# A minibinder against a Cytophagales DNA methyltransferase

The target was an adenine-specific, site-specific DNA methyltransferase from Cytophagales.

Target sequence: MEALNLPAFGYKIKKTEGKTWIFDAIRKKYLVLTPEEWVRQHFLNYLIQHLHYPKGLIAPERGTTYNTLAKRTDICVYNTAGKVQLLVECKASSVKISADTVQQATTYNQKIKAPFVVLTNGLEHFCWQVDFANLTTIPLTDIPKYPQL

Starting binder sequence: MTVEEMVAGLTERDAVQVLIILAFIPSMSDETFRALFKAHGEARSLEDFKKILVRVILEALTPEDQRRLVRNWETFLRMRRRREGLEGGRNR

Modelled complex:
Amino acid sequence: MEALNLPAFGYKIKKTEGKTWIFDAIRKKYLVLTPEEWVRQHFLNYLIQHLHYPKGLIAPERGTTYNTLAKRTDICVYNTAGKVQLLVECKASSVKISADTVQQATTYNQKIKAPFVVLTNGLEHFCWQVDFANLTTIPLTDIPKYPQL
Amino acid sequence: MTVEEMVAGLTERDAVQVLIILAFIPSMSDETFRALFKAHGEARSLEDFKKILVRVILEALTPEDQRRLVRNWETFLRMRRRREGLEGGRNR
């Protein structure tokens, strides 16, 4: 797997049935290791270990089955009121940040209404704050640390 | 600051952040946004892209949206300068 611009961590890998699997500490199970999952697992570790988000507030994106593609790239961080406070869109490191990736994140966030959004391919990370009432979007220099949201 | 001044000062990373802001600007059509982002990836240099970016902002955005873009960017710049000052000026 490629080196990322994210902190290294003690990931758990196993190889079985011709596939490589990585342990997801939130779901407490092994997931198929893809380039995108590699980014997601590194970003999850970054949120927990370096930005201090409690695991109990983090939910990996739940795939939806109402279309032909289950999405596994979203991470949702909830506030204590049960609303999504931070949405993280993860892409494989080979994926360039493009109009498609930005529009996918912004379209999805119109449903989620998270005030903070991260788009990452594990090499570049972009974070911005959204005020839906005033149509104001402000880039951030850093991803907020918990509880500084 | 003017649109021209804002764009002249952009780094490569700044240009991507401005493109992200543009996705939220009401007068920016999806077609224009996609074309602008594609031009960023295809430009021979950052300076060539900046010429395209200025033209698109001035021609495609309403004056109100041009001011909104500049104000959002100025806010980001103040935030970035404040953070850099804290890190560079901290002495124990």
């Amino acid at each position: 797997m490629e080196a990322l611009n994210l902190p290294a961590f003690g990931y758990k890998i196993k190889k079985t049935e011709g596939k490589t699997w990585i342990f997801d500490a939130i779901r407490k199970k092994y997931l198929v290791l893809t380039p995108e999952e590699w980014v997601r697992q590194h970003f999850l570790n970054y949120l927990i270990q370096h930005l201090h988000y409690p695991k109990g507030l983090i939910a990996p994106e739940r795939g939806t089955t109402y279309n032909t593609l289950a999405k596994r790239t979203d991470i949702c961080v909830y506030n204590t009121a049960g609303k999504v406070q931070l949405l993280v869109e993860c892409k494989a490191s080979s994926v360039k940040i493009s109009a498609d990736t930005v529009q996918q994140a912004t379209t999805y966030n119109q449903k989620i209404k998270a005030p903070f959004v991260v788009l990452t391919n594990g090499l570049e990370h972009f974070c911005w704050q959204v005020d839906f009432a005033n149509l104001t979007t402000i880039p951030l220099t850093d991803i907020p640390k918990y509880p500084q949201l | 600051m003017t649109v021209e001044e804002m764009v002249a000062g952009l780094t490569e990373r700044d240009a991507v952040q401005v493109l992200i802001i543009l996705a939220f600007i009401p007068s920016m059509s999806d077609e224009t946004f996609r074309a602008l982002f594609k031009a960023h990836g295809e430009a021979r240099s950052l300076e060539d892209f900046k010429k395209i970016l200025v033209r698109v902002i001035l021609e495609a955005l309403t004056p109100e949206d041009q001011r909104r873009l500049v104000r959002n960017w100025e806010t980001f710049l103040r935030m970035r300068r404040r953070r850099e000052g804290l890190e560079g000026g901290r002495n124990r």

All structures and outcomes described here were computed, and none was measured in an experiment.

## Helices 3 and 5

The first trial changed binder arginine 34 to aspartate, and the calculation disfavored it. From helix 3, Arg34 had rested against target Ala99, formed a salt bridge with Asp100 and hydrogen-bonded to Gln103. The variant could not be placed reliably, but a negative charge so near target Asp100 was probably repulsive.

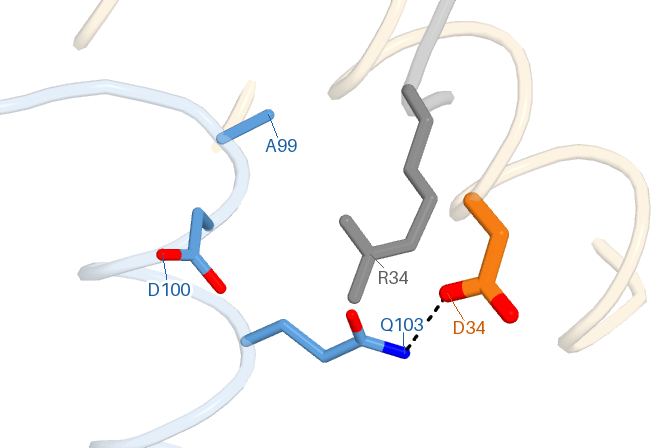
Binder arginine 34 to aspartate beside target Ala99, Asp100 and Gln103, with the old side chain gray, the new one orange and target residues blue. Each close-up shows one of several predicted models, with close polar atoms joined by dashes; some don't hold up in repeat predictions, and the text doesn't count them.

Mutating binder phenylalanine 76 to leucine, in helix 5, was also disfavored. The ring had lain across Pro139, Leu140 and Thr141 of the target. No dependable pose emerged for leucine, which may have been too small to cover that stretch.

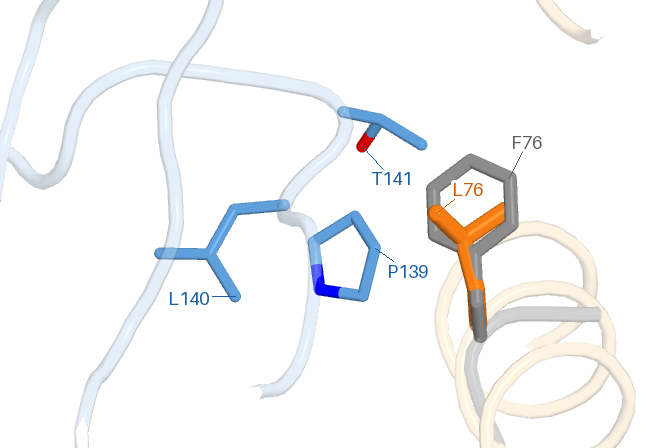
Binder phenylalanine 76 to leucine, with target Pro139, Leu140 and Thr141.

## Helices 2 and 3 and the loop between them

Binder valine 16 to tyrosine was strongly disfavored. Val16, on helix 2, had touched the strand residue Phe126 of the target. The variant's binding mode was uncertain, though a long, rigid ring ending in a hydroxyl plausibly fitted this nonpolar spot poorly.

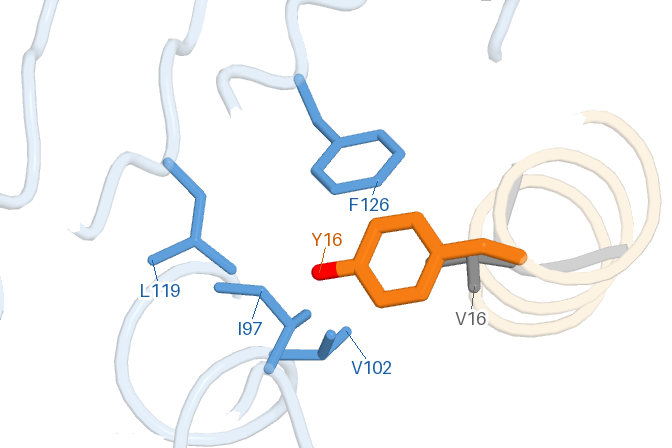
Binder valine 16 to tyrosine, overlaid on the parent's pose, with target Ile97, Val102, Leu119 and Phe126.

The next trial paired aspartate 30 to tyrosine with phenylalanine 33 to threonine in binder helix 3, a combination the calculation disfavored. Asp30 had only grazed target Gln103, whereas Phe33 had covered Ala99, Val102 and Gln103 on the target's helix. Losing that aromatic cover was a possible cause, but with two mutations and no trustworthy pose, neither could be singled out.

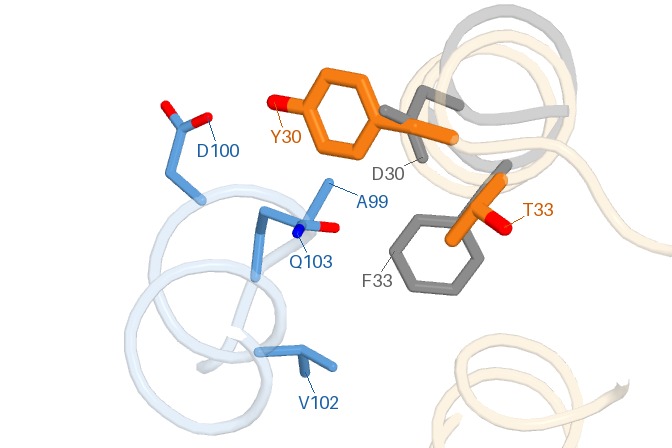
Binder aspartate 30 to tyrosine and phenylalanine 33 to threonine, with target Ala99, Asp100, Val102 and Gln103.

The calculation disfavored binder alanine 23 to methionine as well. This helix 2 alanine had made only glancing contact with target Val102. There may have been too little room for methionine, although the complex was too uncertain to show a clash.

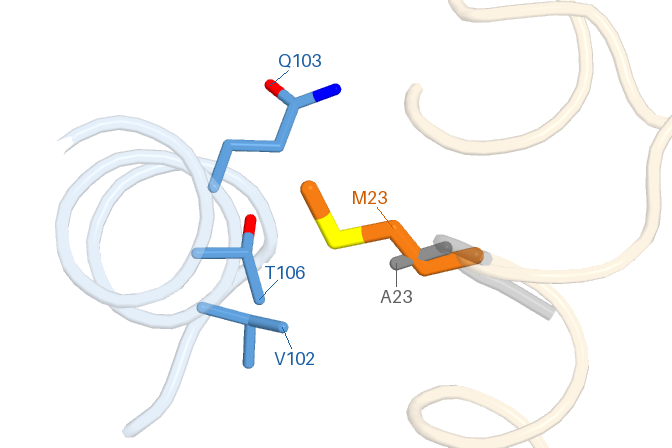
Binder alanine 23 to methionine, with target Val102, Gln103 and Thr106.

Changing proline 26 to valine, in the binder loop after helix 2, was strongly disfavored. Pro26 had no consistent target contact and the variant had no clear placement, so contacts did not explain the result.

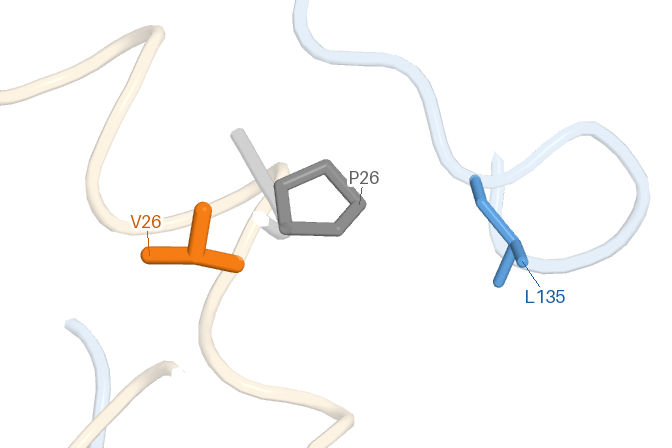
Binder proline 26 to valine, with target Leu135.

Binder valine 16 to leucine together with arginine 34 to serine was favored, and this double mutant replaced the start as the parent sequence. Leu16 kept target Phe126 and also reached Ile97 and Ser98, as might suit a somewhat longer aliphatic side chain. Ser34 gave up the salt bridge and merely brushed target Gln103. Elsewhere, binder Phe24 traded target Thr106 and Thr137 for Phe132, binder Pro26 and Phe37 gained target Leu135 and Gln103 respectively, and binder Ile20 left target Phe126. Neither mutation could be credited alone, but the arginine was evidently dispensable in this combination.

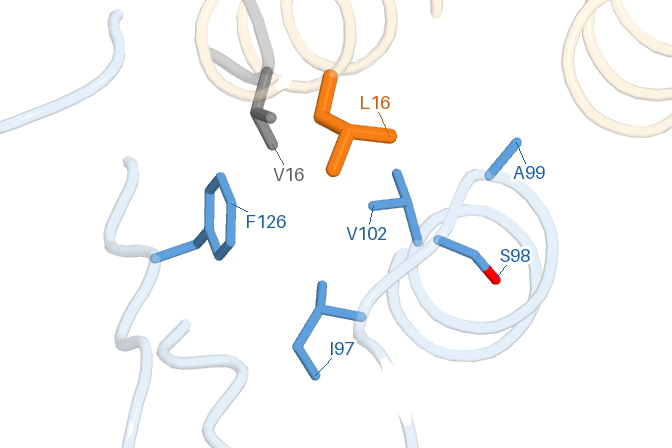
Binder valine 16 to leucine, with target Ile97, Ser98, Ala99, Val102 and Phe126.

## Along the target's strands and the adjoining loop

Combining binder glutamine 17 to leucine with asparagine 72 to phenylalanine was strongly disfavored relative to the new parent sequence. Gln17, on helix 2, had lain against target Phe126 and Pro139, while Asn72, on helix 5, had hydrogen-bonded to the backbone of target Thr137. A phenylalanine side chain cannot make that bond, which may have mattered, but the pose was unresolved and the two effects could not be separated.

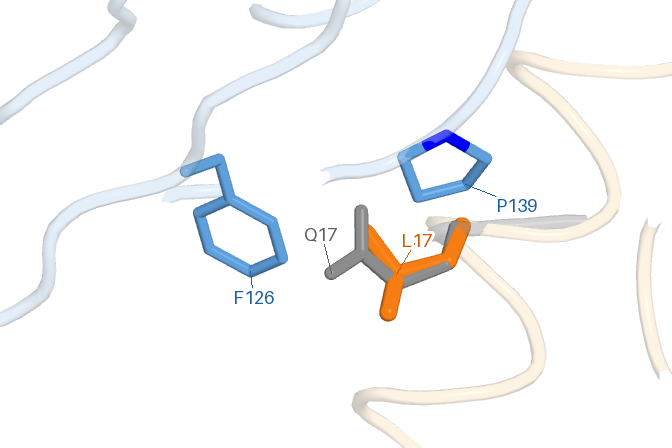
Binder glutamine 17 to leucine, with target Phe126 and Pro139.

The calculation also strongly disfavored binder arginine 13 to glutamine. From helix 2, Arg13 had leaned on target Phe126 and hydrogen-bonded to the backbone of His125. No reliable complex was obtained; the shorter glutamine perhaps could not do both jobs.

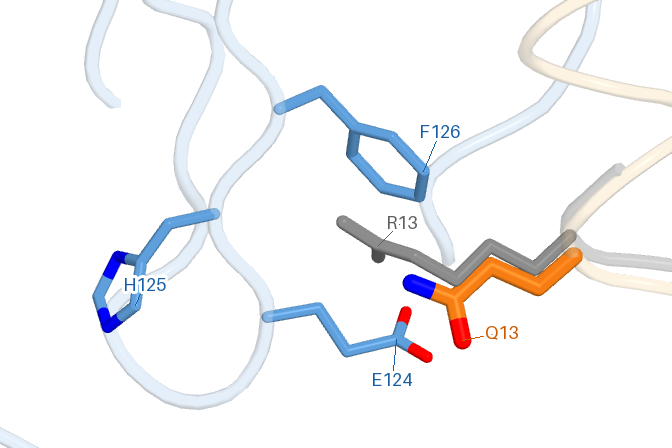
Binder arginine 13 to glutamine, with target Glu124, His125 and Phe126.

In binder helix 5, arginine 68 to aspartate was heavily disfavored. Arg68 had rested on target Thr136, whereas Asp68 found no lasting partner on the target. Binder Gln17 lost target Pro139, although binder Ile20 and Phe33 gained target Phe126 and Gln103 respectively. Shorter reach or reversed charge may have contributed, but these modest shifts hardly explained so large an effect.

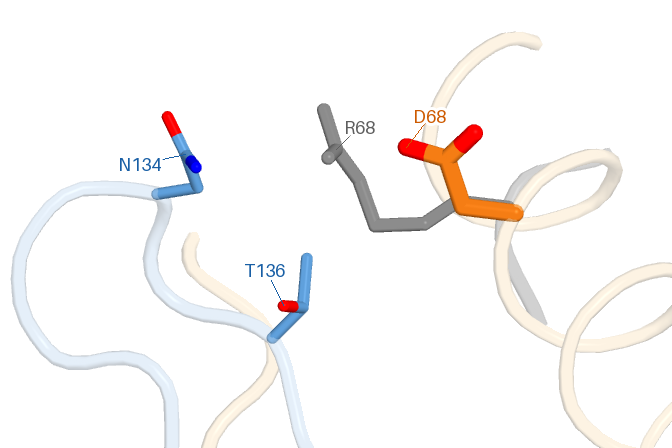
Binder arginine 68 to aspartate, with target Asn134 and Thr136.

Further along that helix, binder methionine 79 to glycine was strongly disfavored too. Met79 had packed against Leu140 in the target's loop, and the variant had no well-defined position. Glycine removed the nonpolar side chain and probably weakened the helix as well.

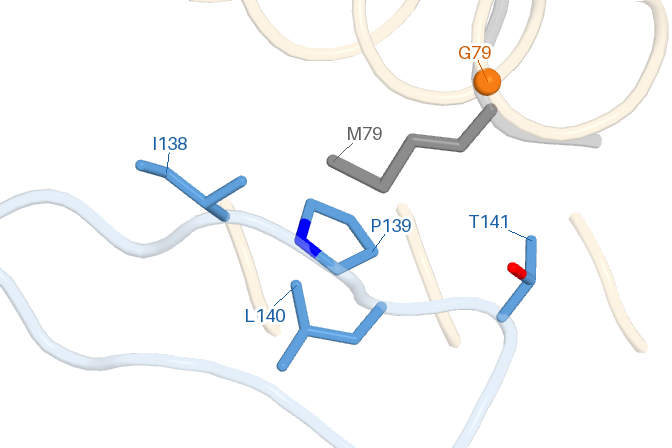
Binder methionine 79 to glycine, with target Ile138, Pro139, Leu140 and Thr141.

## The target's helix and the neighboring strands

Binder phenylalanine 37 to glutamine was strongly favored and was carried into the parent sequence. On helix 3, Phe37 had contacted target Ala99, Val102 and Gln103. Gln37 kept Ala99 and both touched and hydrogen-bonded to target Asp100, suggesting that a neutral polar group suited this end of the target's helix. Binder Ile20, Phe33 and Met79 also picked up target Phe126, Gln103 and Thr141 respectively.

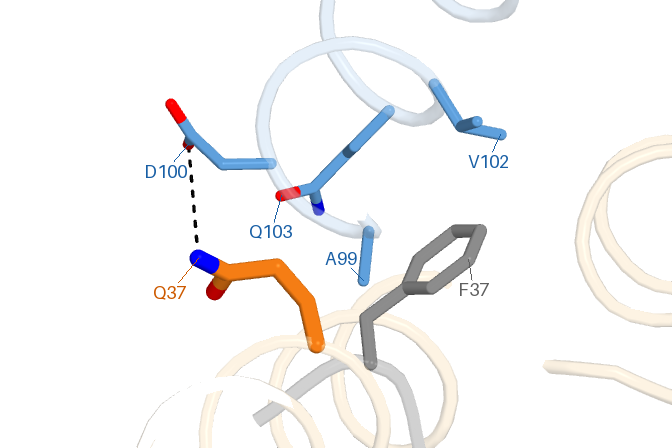
Binder phenylalanine 37 to glutamine, with target Ala99, Asp100, Val102 and Gln103.

In binder helix 2, isoleucine 20 to histidine was strongly disfavored. Ile20 had sat among target Val102, Phe126 and Trp128, a hydrophobic patch where helix meets strands. The variant gave no convincing pose, possibly because burying histidine's polar nitrogens there was costly.

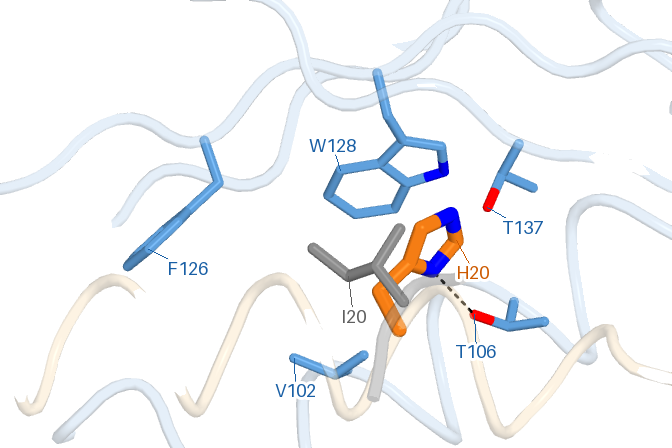
Binder isoleucine 20 to histidine, with target Val102, Thr106, Phe126, Trp128 and Thr137.

At the same position, isoleucine 20 to phenylalanine was favored and joined the parent sequence. Phe20 kept target Val102 and Trp128, left Phe126, and added Thr106, Val117, Val130 and Thr137, so the larger nonpolar ring seemed to fill the site more fully. Binder Leu16 and Ile21 gained target Val102 and Thr137 respectively, and the backbone of binder Ala23 hydrogen-bonded to target Gln110. In exchange, binder Phe24 lost contact with target Leu135, and two hydrogen bonds disappeared: binder Gln37 to target Asp100, and binder Arg68 to the backbone of target Asn134.

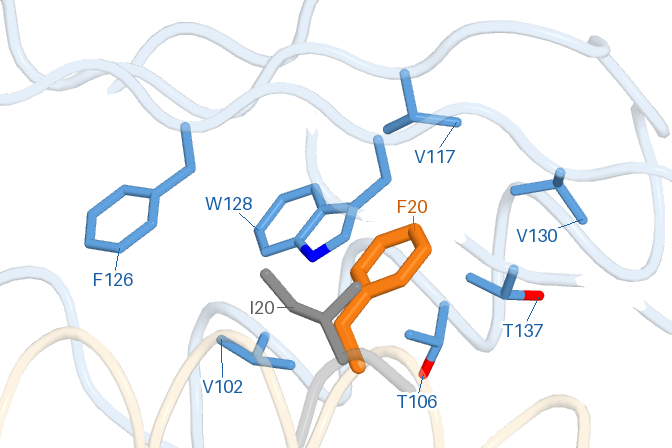
Binder isoleucine 20 to phenylalanine, with target Val102, Thr106, Val117, Phe126, Trp128, Val130 and Thr137.

The calculation strongly disfavored binder proline 26 to histidine. Both residues touched target Leu135, but binder Gln17 and Gln37 lost their packing against target Pro139 and Asp100 respectively, and binder Ser34 lost a hydrogen bond to target Gln103. Only binder Phe76 gained a contact, with target Leu140. Since valine had also been strongly disfavored here, proline's restricted backbone may have held the loop and its flanking helices in place.

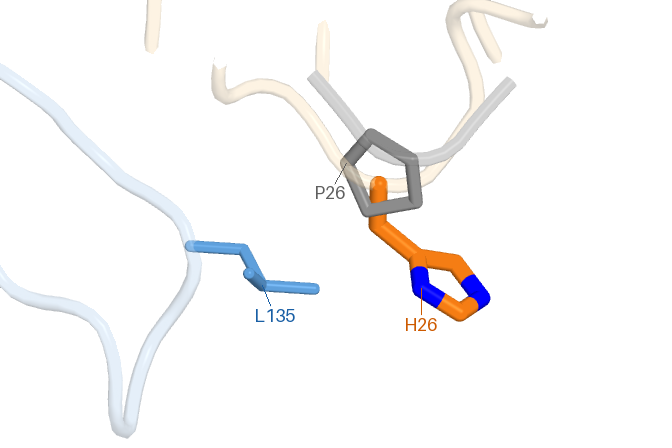
Binder proline 26 to histidine, with target Leu135.

## What the target wants from a binder

The best design of the series carried valine 16 to leucine, isoleucine 20 to phenylalanine, arginine 34 to serine and phenylalanine 37 to glutamine. It was strongly favored over the start, and its interface was predicted with confidence.

Final binder sequence: MTVEEMVAGLTERDALQVLFILAFIPSMSDETFSALQKAHGEARSLEDFKKILVRVILEALTPEDQRRLVRNWETFLRMRRRREGLEGGRNR

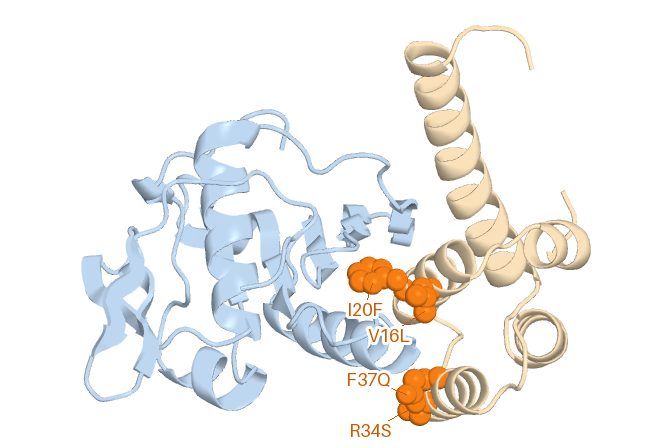
The final complex, with the target pale blue, the binder pale orange and side chains that differ from the start as orange spheres.

The predictions favored a hydrophobic center on binder helix 2: phenylalanine at 20 between the target's helix and strands, a medium aliphatic residue at 16 and a small one at 23, with Phe24 packing alongside and proline at 26 in the loop. Near target Asp100 and Gln103, they favored neutral polar residues at binder positions 37 and 34, although Ser34 was tested only together with Leu16.

Along the target's strands and loop, they favored keeping the binder's long arginines at 13 and 68, an aromatic ring at 76 and methionine at 79. Binder Gln17, Phe33 and Asn72 also looked worth keeping, on the weaker evidence of paired mutations. The predictions argued against aspartate at 34 or 68, tyrosine at 16, histidine at 20, methionine at 23, shorter side chains at 13, 76 or 79, and replacing Pro26.